Side-chain changes in a nanobody against a phage tail assembly chaperone

The nanobody covered two helical stretches, and the loop following each, on a phage tail assembly chaperone from Ralstonia solanacearum. All structures and effects here came from computation rather than experiment.

Target sequence: MSFKIALSETYRAPVEVTLPNEAGEAETSEFTAVFRRCTTTQLTELAEKSPRLVMAEVLAGWDGLVNGDGTAVPVTVDTRAALLEIPQALQALNQSFWTSVSTARAKN

Starting nanobody: QVQLQESGGGLVQAGGSLRLSCTASGRTSKIVFMGWFRQAPGKDREFVAAIMWSGFYSDNAGSVKGRFTISRDNAKNTVYLQMNSLKPEDTAVYYCAALRGVGIGDEEEYDYWGQGTQVTVSS

Numbering ran sequentially along each chain, not by an antibody scheme. At the start, binder Val32 in CDR1 rested on target Thr44. In CDR2, Met52 lay against target Ala47 and Trp98, Phe56 against Ser50 and Pro51, and Tyr57 against Gln95, Trp98 and Thr99. In CDR3, Val102 met target Leu43 and Ile104 met target Ser102. This design was the first lead.

Trial 1 changed binder valine 32 to tryptophan, and predicted affinity stood far below that of the current lead. Valine had sat against target Thr44, whereas the variant could not be placed reliably. The indole was probably too bulky for that space beside the helix.

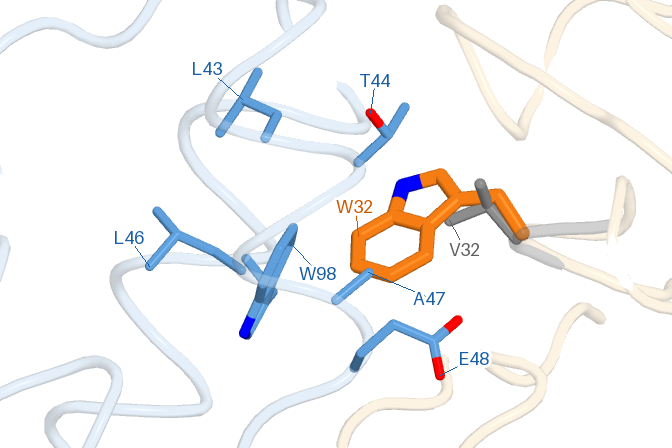
Valine 32 to tryptophan, overlaid on the earlier pose near target Thr44 and Ala47, with the old side chain gray, the new one orange and target residues blue. Each close-up shows one of several predicted models, with close polar atoms joined by dashes; only those that persist from model to model count as bonds in the text.

Trial 2 put phenylalanine 56 to aspartate into the current lead and loosened predicted binding. Phenylalanine had covered target Ser50 and Pro51 while its backbone hydrogen-bonded to Asn94. No dependable pose emerged for aspartate, suggesting that a small charged group was a poor partner for the proline ring.

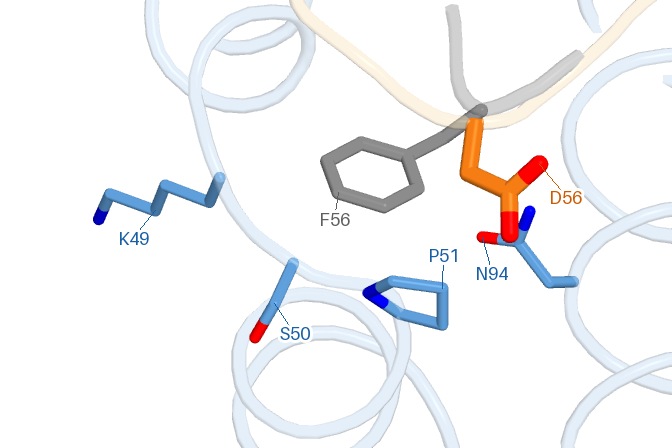
Phenylalanine 56 to aspartate, near target Ser50, Pro51 and Asn94.

Trial 3, phenylalanine 56 to asparagine, amounted to a large downgrade in predicted binding. The complex was again uncertain, this time with a neutral side chain. Loss of the ring over target Ser50 and Pro51 therefore seemed a likelier cause than charge alone.

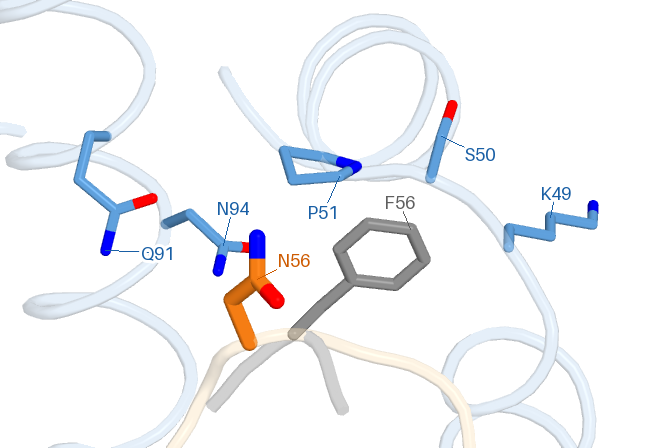
Phenylalanine 56 to asparagine, overlaid on the earlier pose near target Ser50, Pro51 and Asn94.

In trial 4, serine 58 to asparagine in CDR2 basically left predicted binding as it was. Both residues hydrogen-bonded to target Gln95 through their backbone, which may explain the tolerance. The backbone bond from binder Val102 to target Ser102 disappeared, and the change was not kept.

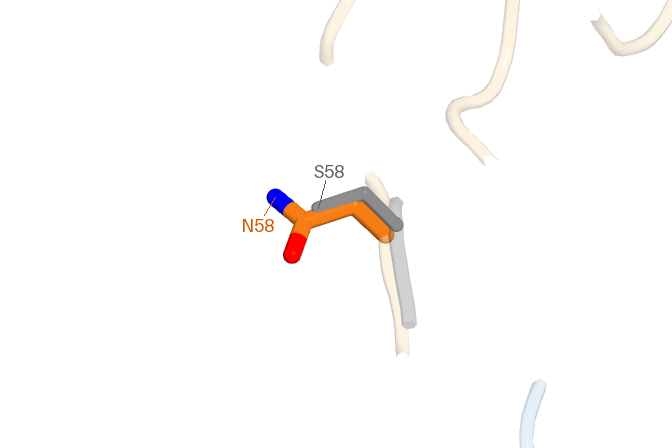
Serine 58 to asparagine, with no target residue near enough to draw.

For trial 5, methionine 52 to isoleucine, predicted affinity was much lower than the current lead's. Methionine had bridged target Ala47 and Trp98, one on each helix, and the variant had no trustworthy placement. A flexible, unbranched chain may have fitted there better than one branched near the backbone.

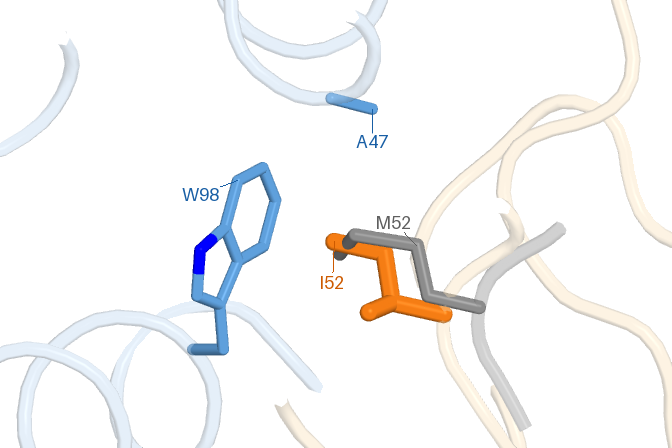
Methionine 52 to isoleucine, near target Ala47 and Trp98.

After tyrosine 57 to glutamate in trial 6, computed affinity fell far below that of the current lead. Tyrosine had lain across target Gln95, Trp98 and Thr99 and hydrogen-bonded to Thr99. The variant's pose was unresolved, but a carboxylate presumably could not replace a broad ring on this helix face.

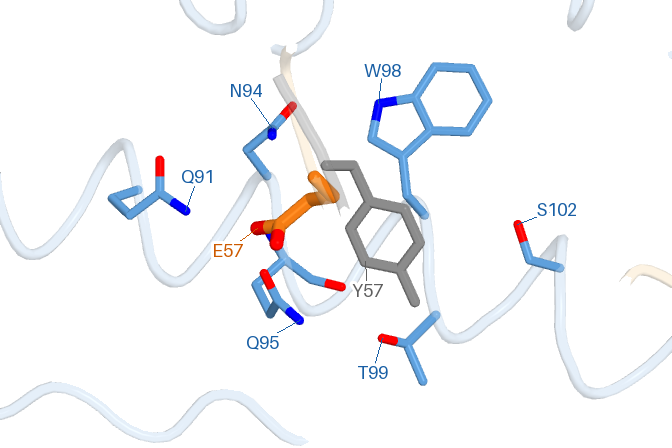
Tyrosine 57 to glutamate, overlaid on the earlier pose near target Gln95, Trp98 and Thr99.

Trial 7 introduced phenylalanine 33 to histidine together with phenylalanine 56 to isoleucine, and greatly loosened modelled binding. Binder Phe33 in CDR1 had only grazed target Ser102, while Phe56 had covered Ser50 and Pro51. No reliable pose remained. Earlier trials made position 56 the likelier cause, but neither change was tested alone.

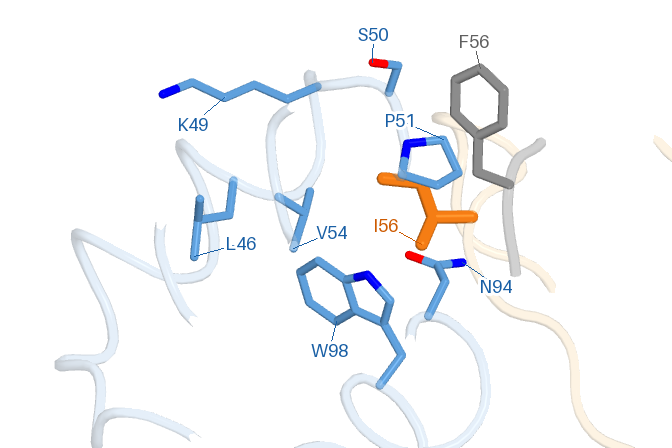
Phenylalanine 56 to isoleucine, overlaid on the earlier pose near target Ser50, Pro51 and Asn94.

Trial 8, glycine 103 to isoleucine in CDR3, was an upgrade to predicted binding and became the current lead. Glycine had brushed target Ser102, and isoleucine brushed both Val101 and Ser102. Such light contacts hardly explained the gain, though replacing glycine may have steadied the loop.

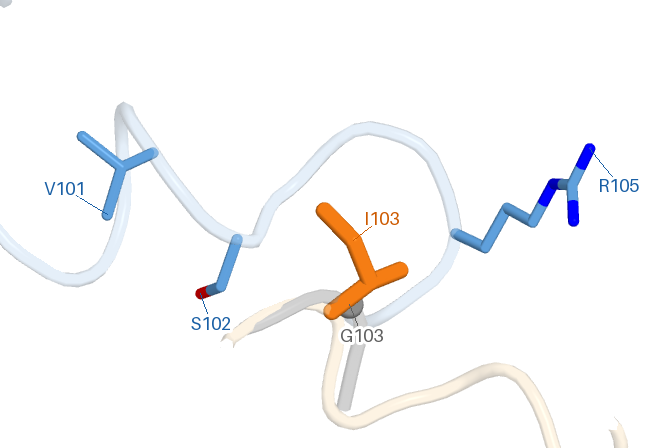
Glycine 103 to isoleucine, near target Val101, Ser102 and Arg105.

In trial 9, tyrosine 57 to glutamine sharply reduced expected binding. The ring's contacts with target Gln95, Trp98 and Thr99 gave way to an uncertain complex. Since neutral glutamine fared poorly, as glutamate had, the missing aromatic surface was the probable common cause. Tyrosine stayed.

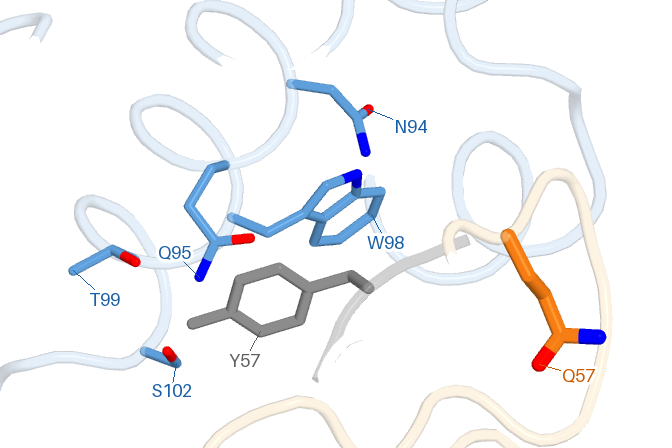
Tyrosine 57 to glutamine, overlaid on the earlier pose near target Gln95, Trp98 and Thr99.

For trial 10, glycine 105 to aspartate in CDR3, predicted affinity was higher, and the change was carried forward. Glycine had scarcely reached target Ala106. Aspartate settled against target Thr103 and Ala104 and hydrogen-bonded to the Ala104 backbone, while binder Ile103 closed onto target Ser102. A short hydrogen-bond acceptor probably suited this loop's available backbone amides.

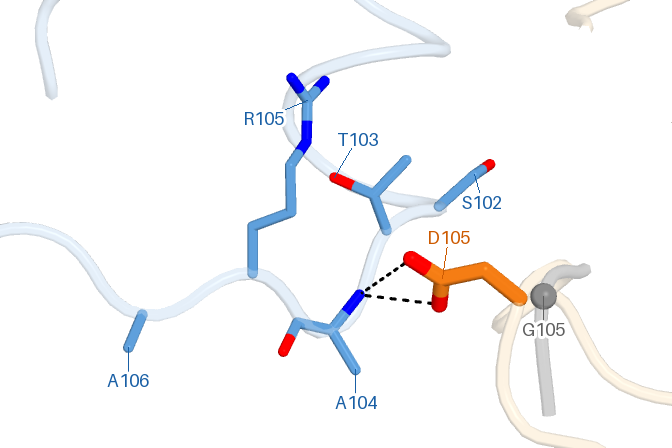
Glycine 105 to aspartate, near target Thr103, Ala104 and Arg105.

Trial 11 repeated methionine 52 to isoleucine on the updated lead, and predicted affinity stood below that lead's. This time isoleucine kept the contacts with target Ala47 and Trp98. Binder Val32 gained contact with target Ala47, Phe33 met target Ser102, and Ser54 formed a backbone bond with Ala47. However, binder Tyr57, Ser58 and Val102 lost hydrogen bonds to the target's Thr99 backbone, Gln95 and Ser102, respectively. The branched side chain seemed to shift how the nanobody sat, and methionine was retained.

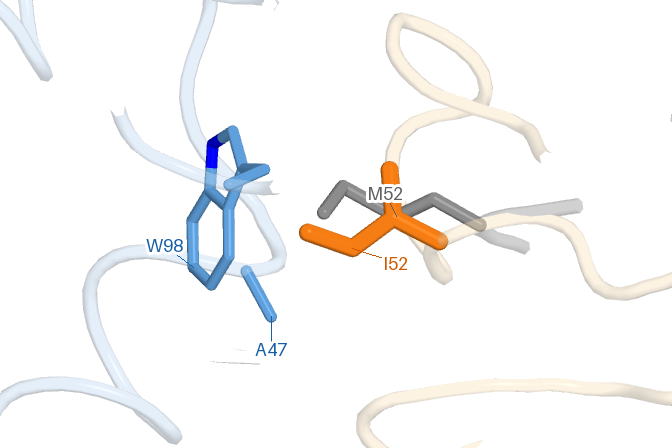
Methionine 52 to isoleucine, beside target Ala47 and Trp98.

Introduced in trial 12, aspartate 59 to leucine in CDR2 tightened predicted binding and joined the current lead. Aspartate had skimmed target Thr103, and leucine skimmed Gln95 and Thr99 as well. These marginal contacts left the reason unclear, although removing a charge from the interface rim may have helped.

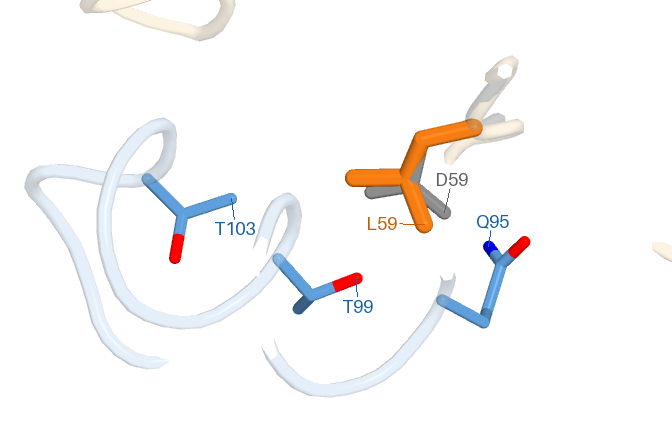
Aspartate 59 to leucine, near target Gln95, Thr99 and Thr103.

Trial 13 paired phenylalanine 56 to tyrosine with aspartate 105 to phenylalanine, a downgrade in modelled binding that was not kept. Tyrosine preserved the current lead's contacts with target Lys49, Ser50, Pro51 and Asn94. Binder Phe105 still met target Thr103 but lacked the bonds that aspartate by then made to the backbones of Ala104 and Arg105. Elsewhere, binder Val102 gained target Val101, Ser54 lost its bond to target Ala47, and Ile103 drew back from target Ser102. The contacts pointed toward position 105, without isolating it.

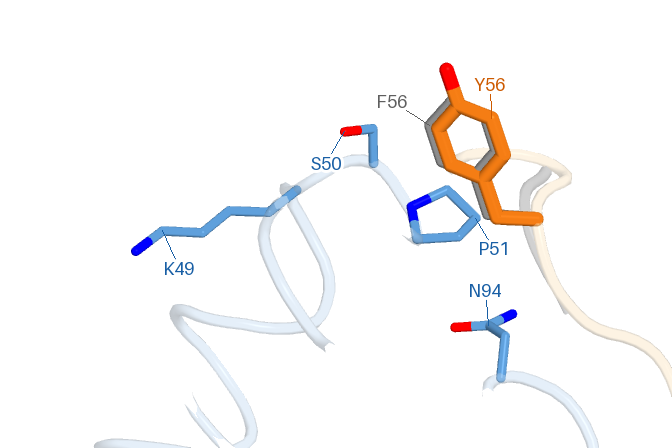
Phenylalanine 56 to tyrosine, near target Lys49, Ser50, Pro51 and Asn94.

In trial 14, serine 54 to arginine with tyrosine 57 to phenylalanine boosted predicted binding, and both CDR2 changes were carried forward. Arginine traded serine's bond to the target Ala47 backbone for contact and a salt bridge with Glu48. Phenylalanine gave up tyrosine's hydrogen bonds to target Thr99 but still covered Gln95, Trp98 and Thr99. Binder Gly55 gained a backbone bond with target Ala47, while Val102 lost its bond to target Ser102. Neither change could be credited alone, but the ring at 57 appeared to matter more than its hydroxyl.

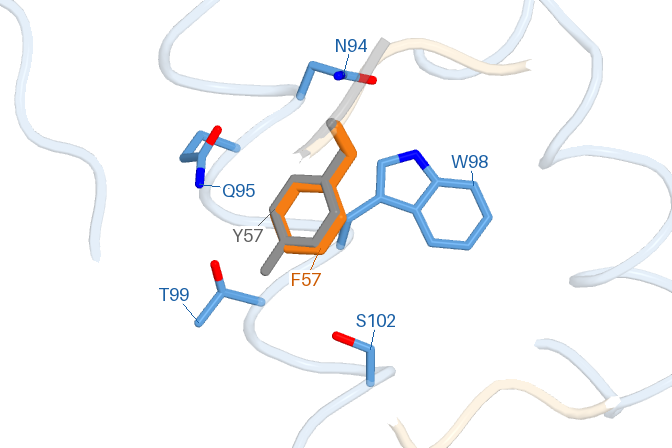
Tyrosine 57 to phenylalanine, near target Gln95, Trp98 and Thr99.

For trial 15, aspartate 105 to asparagine, predicted affinity was similar, and the current lead kept aspartate. Both residues lay against target Thr103 and bonded to the Ala104 backbone. Accepting that hydrogen bond thus seemed more important than carrying a charge.

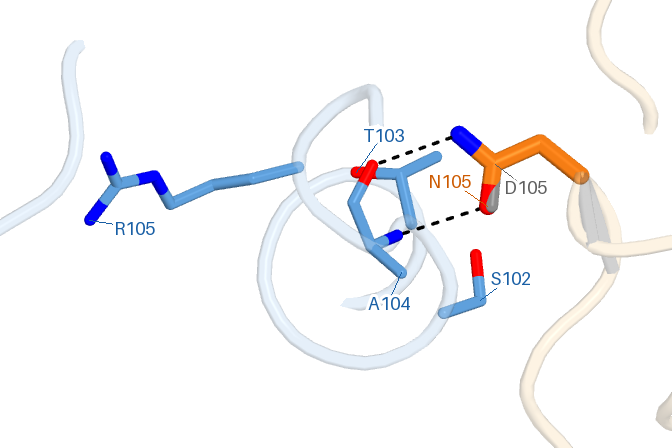
Aspartate 105 to asparagine, near target Thr103 and Ala104.

After glycine 55 to asparagine and serine 58 to glycine in trial 16, computed affinity stood below that of the current lead, and neither was kept. Asparagine replaced glycine's backbone bond to target Ala47 with side-chain bonds to the backbones of Ala47 and Lys49. Position 58 still bonded to target Gln95. Binder Leu59 gained target Thr99, but Phe56 lost Ser50. Either change may have disturbed the shape of CDR2.

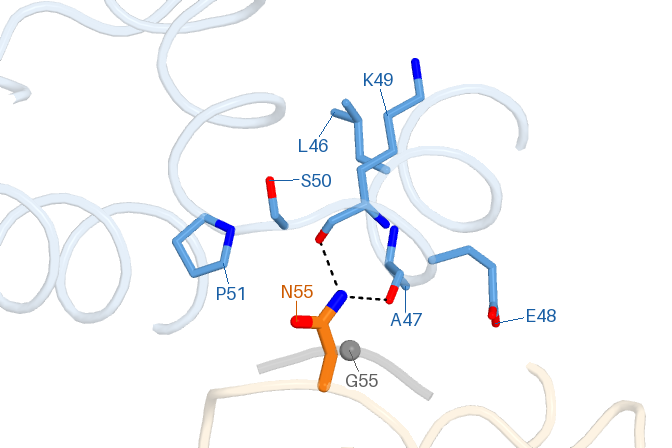
Glycine 55 to asparagine, near target Ala47, Lys49 and Ser50.

The best design overall came from trial 14 and carried Arg54, Phe57, Leu59, Ile103 and Asp105. Its interface was modelled with confidence, and its predicted binding was far better than the starting nanobody's.

Final sequence: QVQLQESGGGLVQAGGSLRLSCTASGRTSKIVFMGWFRQAPGKDREFVAAIMWRGFFSLNAGSVKGRFTISRDNAKNTVYLQMNSLKPEDTAVYYCAALRGVIIDDEEEYDYWGQGTQVTVSS

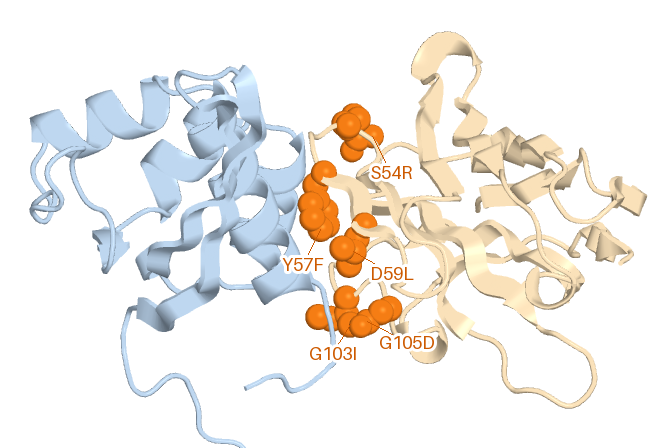
The whole final complex, with the target pale blue, the binder pale orange and side chains that differ from the start as orange spheres.

The predictions favored a nonpolar CDR2 core: flexible Met52 between target Ala47 and Trp98, phenylalanine at 56 over Ser50 and Pro51, and an aromatic ring at 57 across Gln95, Trp98 and Thr99. Around it they favored leucine at binder position 59, isoleucine at 103, and aspartate or asparagine at 105 to meet the target Ala104 backbone. Binder Arg54, facing target Glu48, was favored in combination with Phe57. They disfavored tryptophan at 32, isoleucine at 52, nonaromatic polar replacements for either CDR2 ring, and the pairing of Asn55 with Gly58.